The site on this VRR-NUC domain-containing protein poses a mixed chemical problem: aromatic rings, positively charged side chains and loop backbone lie close together, so an antibody Fv must accommodate nonpolar and polar groups side by side. All structures and binding effects here are computed rather than measured, and may be mistaken.

Target sequence: MRHLEDNLQKSIIKYWDLKYPKWKKRLACVPNGGKRNAIEAAKFKQMGVRAGFPDLILLIPNKFYPFCGIELKIKTGRQSEHQKEYQKEFESIGAKYVVVRSLDEFIKVVNDYLKYV

Starting Fv: VH: QVQLVQSGGEVKKPGASVKVSCKASGYTISDYPISWVRQAPGQGLEWMGWIYGDIRKTNYEQKFQGRVTMTTDTSTGTAYMELRSLTSDDTAVYYCARDHHDEETGITILAMGVWGQGTTVTVSS VL: DIQLTQSPDSLAVSLGERATINCKSSQSLLNSLLEKDELAWYQQKPGQPPKLLIYWASKRASGVPDRFSGSGSGTDFTLTISSLQAEDVAVYYCQQYKSPNLTFGGGTKVDIK

Predicted complex (target, then binder):
Amino acid sequence: MRHLEDNLQKSIIKYWDLKYPKWKKRLACVPNGGKRNAIEAAKFKQMGVRAGFPDLILLIPNKFYPFCGIELKIKTGRQSEHQKEYQKEFESIGAKYVVVRSLDEFIKVVNDYLKYV
Amino acid sequence: QVQLVQSGGEVKKPGASVKVSCKASGYTISDYPISWVRQAPGQGLEWMGWIYGDIRKTNYEQKFQGRVTMTTDTSTGTAYMELRSLTSDDTAVYYCARDHHDEETGITILAMGVWGQGTTVTVSS
Amino acid sequence: DIQLTQSPDSLAVSLGERATINCKSSQSLLNSLLEKDELAWYQQKPGQPPKLLIYWASKRASGVPDRFSGSGSGTDFTLTISSLQAEDVAVYYCQQYKSPNLTFGGGTKVDIK
Repeated sequence: MRHLEDNLQKSIIKYWDLKYPKWKKRLACVPNGGKRNAIEAAKFKQMGVRAGFPDLILLIPNKFYPFCGIELKIKTGRQSEHQKEYQKEFESIGAKYVVVRSLDEFIKVVNDYLKYV
Repeated sequence: QVQLVQSGGEVKKPGASVKVSCKASGYTISDYPISWVRQAPGQGLEWMGWIYGDIRKTNYEQKFQGRVTMTTDTSTGTAYMELRSLTSDDTAVYYCARDHHDEETGITILAMGVWGQGTTVTVSS
Repeated sequence: DIQLTQSPDSLAVSLGERATINCKSSQSLLNSLLEKDELAWYQQKPGQPPKLLIYWASKRASGVPDRFSGSGSGTDFTLTISSLQAEDVAVYYCQQYKSPNLTFGGGTKVDIK
């Protein structure tokens, strides 16, 4: 359900802002989800919203990756074909791409990523 | 106790290859990058590259690209460095080394906190 | 690549006196995310592998005597041995890890005068 994914994203942003206040601007949302009528969808596509782009971008380089894309999924959610294509795009330029299904998974991914800042 | 134990010294002819092993104990070898550093007689330290098994990345110094291959075998906990097309300029002691982990911050750095004992490779005709 | 230049190439110091070794980097070693300089110092005695002394420019590794101190920032760094002991006769190297392409300085040999 979209509301469950939105709640996960809100909890991730709240955690990030509290834990890493000096790096608040380094984690940002890309508004590529949500319910839209056909007119709004056409407008956003013309403005460069790309199907499958990750929900969050972590703009912190570590020693191995220039940045990390974070795709949010709830329990049984799977990557779309567009999301799989974007995973390949990220990895082709050496960037990290992860799928996160809970706040606990986000915390683990970020702790591992920031180990080698 | 984290420990790195290397294979014994070798004598090689120009044009041959050498493969040095580095057996890790006290940790899982793929969890940290392993650097290879060499030292020619009377000379300084020269970084050759590192391998990070967990993310399957290698990074070789430009001078060695095309001549060096670094691998890990997680089942035996062993890292390997193979250097091909040897010349007398490759005569050196070869060290493996693991990244240092700072317990206070939980950050690991690409400085080398644990070193193997070294493997002497002599290339002579 | 980041170049490191050590000076002097060698020095002789009387027991109990101060030894000072410099390392200059071709680029800033400051990691702005950590607010730490990514410079390490190693000690190497004859026939032994190097031993990590200092990292983050000034933090002593565990078990390193407090007579060893590191200082400096950006491009200019110093290793100081405040009161040289006989067991401190060695070659000392700086190393940067700001880049994943690691480099060492040329080394400084420290002897007893």

Numbering runs sequentially along each chain. Binder residues are marked VH or VL, and unmarked residues belong to the target. Initially, VH loops rest against Phe64, Tyr65, Lys115 and Tyr116, while VL makes polar bonds with Lys63 and Val117 and covers Trp23 and Pro61.

Round 1 changes VH lysine 57 to arginine in CDR-H2, and the binder is predicted to stick about as tightly as before. The arginine trades contact with Tyr65 for a hydrogen bond to the Phe64 backbone, while VH Pro33 leaves Phe64 and VL Tyr97 loses its bond to Lys63. These changes may cancel, and the lysine stays.

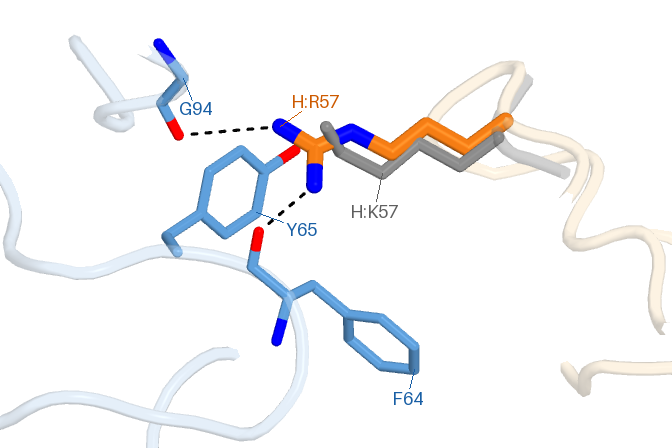
VH lysine 57 to arginine near Phe64 and Tyr65, with the old side chain gray, the new one orange and target residues blue. The close-ups each come from a single predicted structure, whose polar contacts are dashed; the text counts only contacts that most of the models share.

Round 2 combines VH tyrosine 32 to phenylalanine in CDR-H1 with VL glutamate 38 to tyrosine in CDR-L1. Our model suggests that the pair greatly hinders recognition. No reliable bound structure emerges, although a neutral tyrosine cannot reproduce the salt bridge from VL Glu38 to Lys63. Neither mutation is kept.

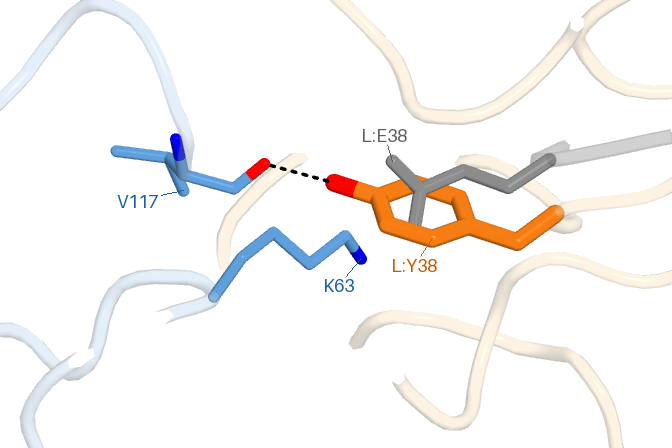
VL glutamate 38 to tyrosine, with Lys63 and Val117.

In round 3, with VH tyrosine 32 to phenylalanine alone, predicted binding strength persists. Both rings only graze Tyr116, and the bond from VL Tyr97 to Lys63 lapses without evident cost. This points to the VL Glu38 replacement as the likely problem in round 2. The starting design stands.

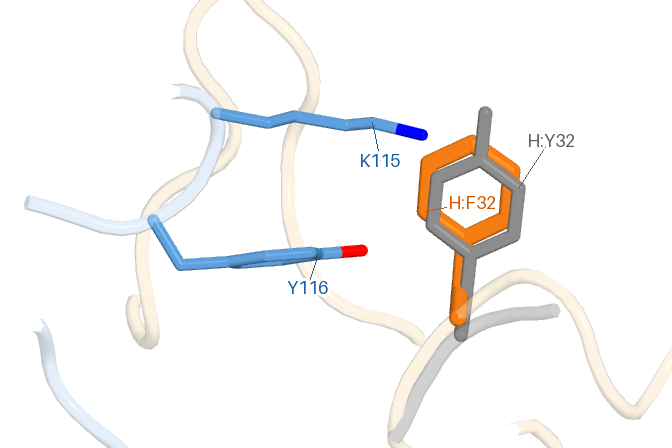
VH tyrosine 32 to phenylalanine, with Lys115 and Tyr116.

Round 4 changes VH proline 33 to isoleucine in CDR-H1, which is predicted to make the binder stick more tightly. Isoleucine still lies against Phe64 and Tyr116, and its backbone now hydrogen-bonds to Tyr116. Proline lacks a backbone NH, so supplying one plausibly explains the gain. Nearby, the VH Asp31 backbone bonds to Lys115, and VH Asp99 and VH Leu110 meet Tyr116, although VH Lys57 leaves Tyr65. This becomes the best design so far.

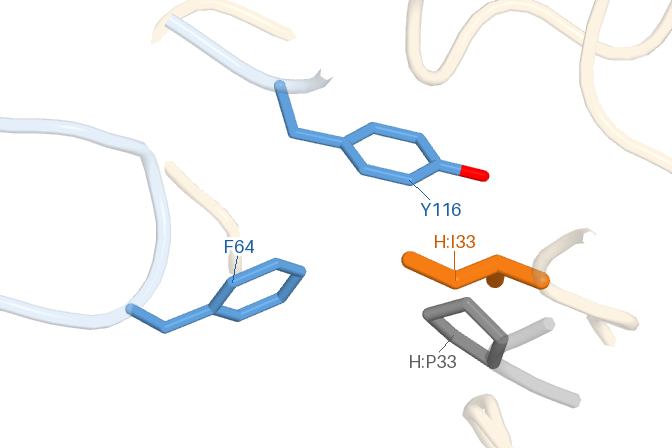
VH proline 33 to isoleucine, with Phe64 and Tyr116.

Round 5 pairs VH isoleucine 33 to glutamine with VH lysine 57 to alanine, and our model suggests much poorer recognition. Glutamine keeps the backbone bond to Tyr116 but loses the packing against both aromatic rings. VH Ala57 and VH Ile55 also lack contact with Phe64. Uncovering that ring may be the cost, though neither mutation can be blamed alone. Both are dropped.

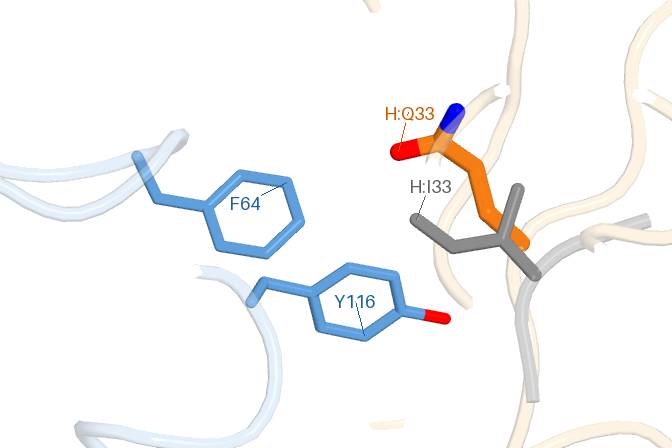
VH isoleucine 33 to glutamine, with Phe64 and Tyr116.

In round 6, with VH threonine 108 to valine and VH leucine 110 to lysine in CDR-H3, computed binding strength shrinks. Valine preserves the contacts with Lys115 and Tyr116, but the new lysine holds only Tyr116 and abandons Lys63, perhaps because like charges repel. VL Tyr97 also loses Lys63, amid other shifts in packing. The pair is discarded.

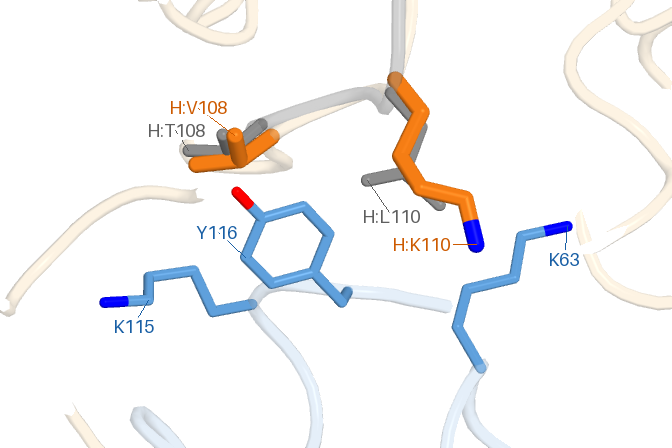
VH threonine 108 to valine and VH leucine 110 to lysine, with Lys63, Lys115 and Tyr116.

Round 7 repeats VH lysine 57 to arginine, now alongside VH Ile33, and the binder is expected to stick much as before. Either side chain rests on Phe64, and arginine's added hydrogen bond to that residue's backbone brings no clear benefit. Lysine is retained.

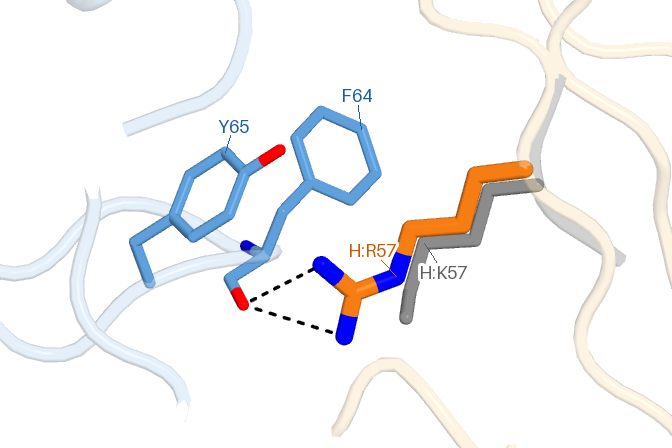
VH lysine 57 to arginine, with Phe64 and Tyr65.

Round 8 combines VH isoleucine 33 to glutamine with VH isoleucine 55 to lysine in CDR-H2. Our model suggests little effect on recognition. The new lysine leaves Phe64 and only brushes Glu91, while VH Lys57 gains Tyr65. This time glutamine keeps both the Phe64 contact and the backbone bond to Tyr116, suggesting that it is tolerated when Phe64 stays sufficiently covered. Neither mutation is adopted.

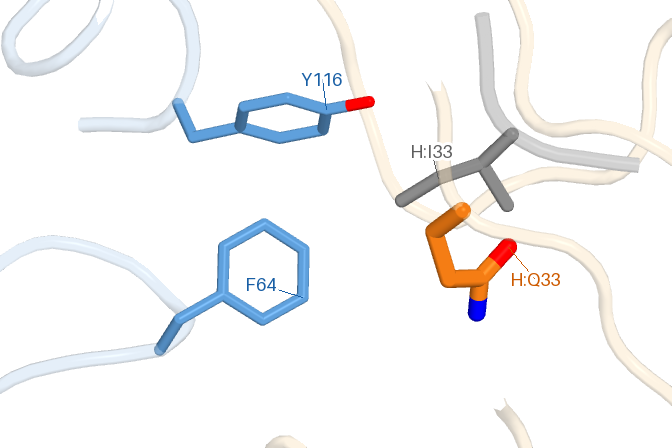
VH isoleucine 33 to glutamine, with Phe64 and Tyr116.

In round 9, for the VH threonine 108 to tyrosine variant, predicted binding strength grows. Both residues pair backbone to backbone with Lys115 and lie against Lys115 and Tyr116. The larger ring may cover them more fully, but the unchanged contacts do not establish a cause. The mutation joins VH Ile33 in the best design so far.

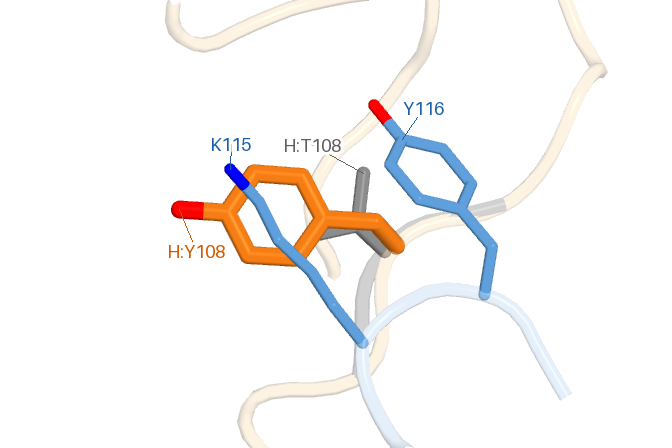
VH threonine 108 to tyrosine, with Lys115 and Tyr116.

Round 10 changes VH tyrosine 52 to isoleucine and VH lysine 57 to leucine in CDR-H2, and the binder is predicted to stick less tightly. Isoleucine retains Phe64 but lacks the tyrosine's contact with Tyr116 and hydrogen bond to Lys115. Leucine merely skims Tyr65, and both it and VH Ile55 are off Phe64. Hydrophobicity alone apparently cannot replace shape and reach. Both mutations are rejected.

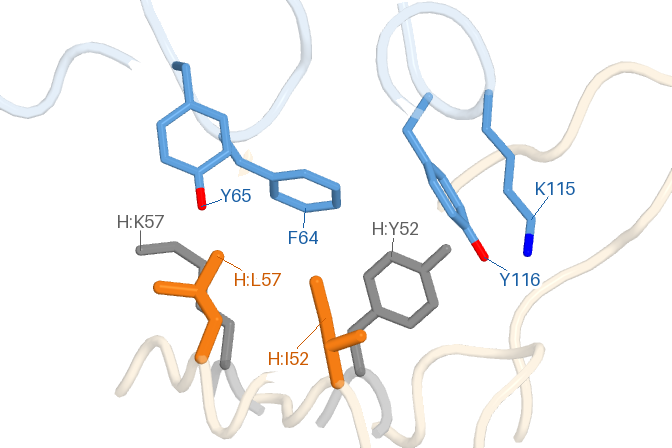
VH tyrosine 52 to isoleucine and VH lysine 57 to leucine, with Phe64, Tyr65, Lys115 and Tyr116.

Round 11 pairs VH isoleucine 107 to glutamine in CDR-H3 with VL leucine 33 to serine in CDR-L1. Our model suggests that this enhances recognition. Where isoleucine hardly reaches Lys115, glutamine hydrogen-bonds to the backbones of Leu114 and Lys115. Serine gives up packing on Pro61 and Val117 but bonds to Arg26 and, through its backbone, to Trp23, while VL Leu34 settles against Trp23 and Val117. Both mutations appear to satisfy polar groups, though their separate contributions are unknown. Both are carried forward.

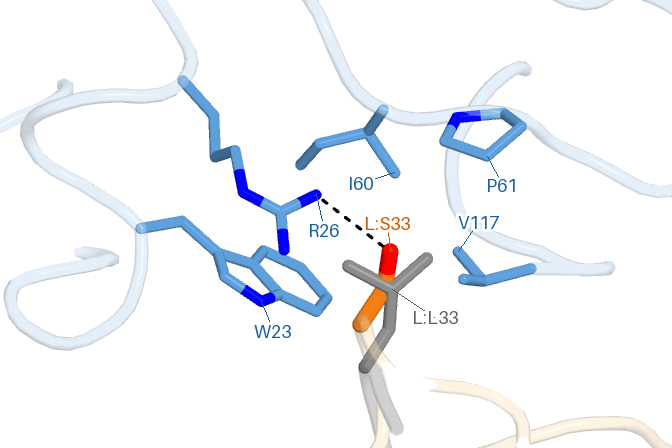
VL leucine 33 to serine, with Trp23, Arg26, Pro61 and Val117.

In round 12, with VL proline 100 to glycine in CDR-L3, modelled binding strength holds. Proline has only a glancing contact with Lys63 and glycine has no stable partner, so little seems to be at stake. Proline stays.

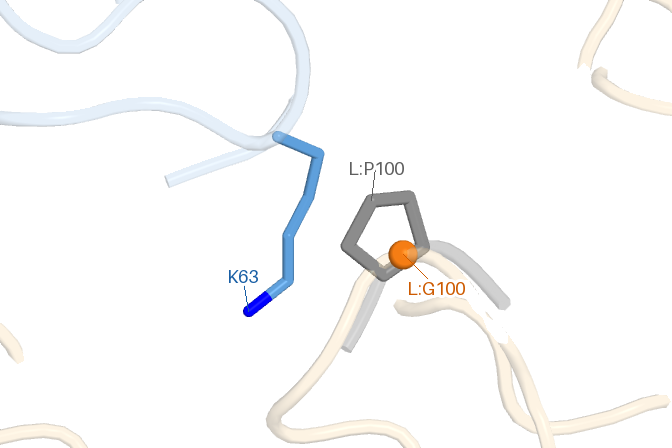
VL proline 100 to glycine, with Lys63.

Round 13 changes VH tyrosine 32 to tryptophan and VH isoleucine 109 to lysine, and the binder is expected to hold the target less tightly. Both original residues sit at the fringe of Tyr116, where tryptophan remains while lysine, in CDR-H3, finds no lasting contact. The damage may be indirect, since VH Gln107 loses its Lys115 bond and VH Leu110 leaves Tyr116. Neither mutation is kept.

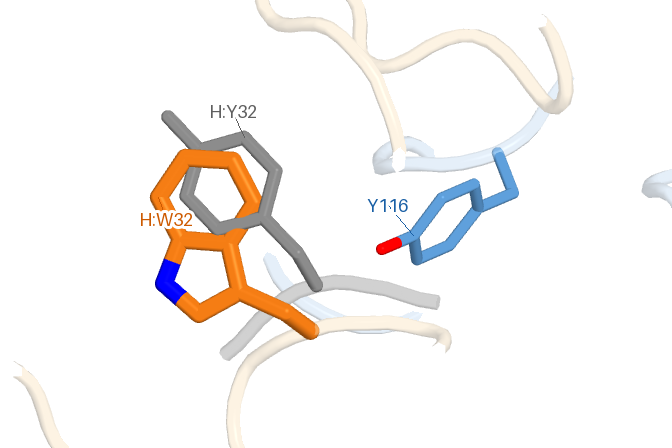
VH tyrosine 32 to tryptophan, with Tyr116.

In round 14, our model suggests that VH leucine 110 to glutamate hinders recognition. Glutamate keeps contact with Lys63 and Tyr116 and adds a salt bridge to Lys63, but the VL Lys98 backbone loses its bond to that lysine. With VL Glu38 already paired there, burying another acid may cost more than it returns. Leucine remains.

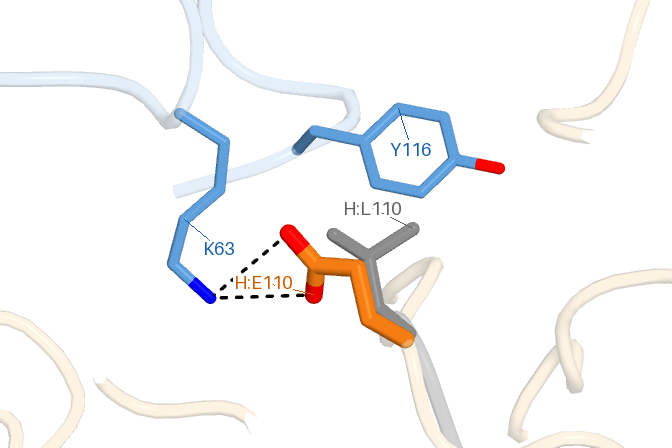
VH leucine 110 to glutamate, with Lys63 and Tyr116.

In round 15, with VL asparagine 31 to aspartate in CDR-L1, predicted binding strength falls. The hydrogen bond to the Val117 backbone fades to a marginal contact. A likely reason is that the aspartate side chain cannot donate this bond, and it may also repel the target's carboxyl terminus. Asparagine is retained.

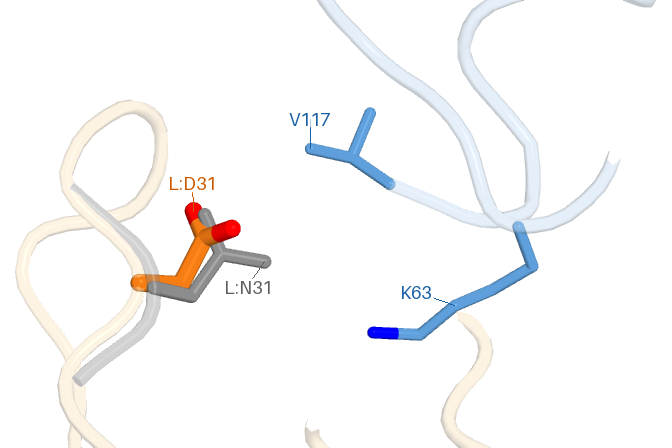
VL asparagine 31 to aspartate, with Lys63 and Val117.

Round 16 changes VH isoleucine 33 to leucine, and the binder is predicted to stick about as well as before. Leucine loses Phe64 but preserves both the packing and the backbone bond with Tyr116, consistent with that bond mattering more than exact side-chain shape. Isoleucine stays.

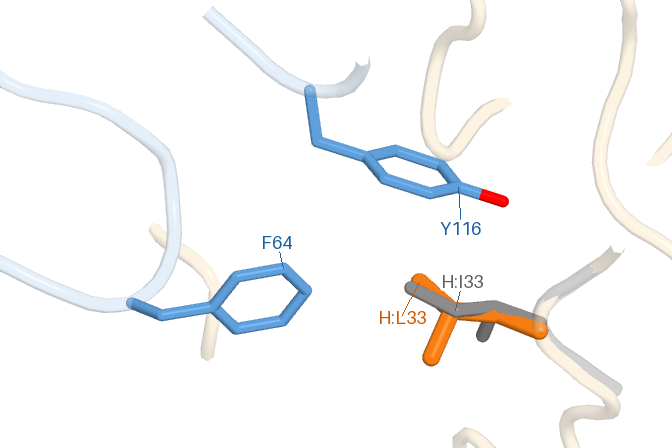
VH isoleucine 33 to leucine, with Phe64 and Tyr116.

The best design overall comes from round 11 and carries VH Ile33, VH Gln107, VH Tyr108 and VL Ser33. It is predicted to bind far better than the starting Fv, and its interface is modelled with confidence.

Final Fv: VH: QVQLVQSGGEVKKPGASVKVSCKASGYTISDYIISWVRQAPGQGLEWMGWIYGDIRKTNYEQKFQGRVTMTTDTSTGTAYMELRSLTSDDTAVYYCARDHHDEETGQYILAMGVWGQGTTVTVSS VL: DIQLTQSPDSLAVSLGERATINCKSSQSLLNSSLEKDELAWYQQKPGQPPKLLIYWASKRASGVPDRFSGSGSGTDFTLTISSLQAEDVAVYYCQQYKSPNLTFGGGTKVDIK

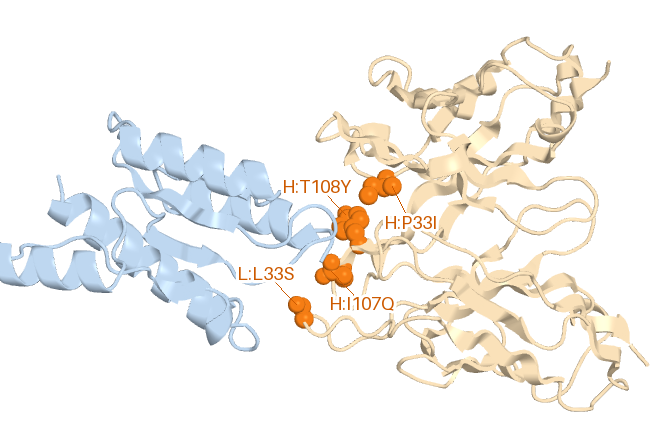
The final complex, with the target pale blue, the binder pale orange and side chains that differ from the start as orange spheres.

For this target, the predictions favor enclosing Phe64 and Tyr116 while bonding to the nearby backbone. At VH position 33, they prefer a residue with a backbone NH, such as isoleucine or leucine. Aromatic VH Trp50 and VH Tyr52, nonpolar VH Ile55 and a long lysine or arginine at VH position 57 surround Phe64, while VH Tyr108 and uncharged VH Leu110 cover Tyr116. Neutral hydrogen-bonding side chains suit the edges, namely VL Asn31 and the jointly introduced VH Gln107 and VL Ser33. Lys63 is best served by acidic VL Glu38 and the CDR-L3 backbone. The predictions argue against removing that acid, stripping several contacts from Phe64 at once, or adding charge at VH position 110 or an acid at VL position 31.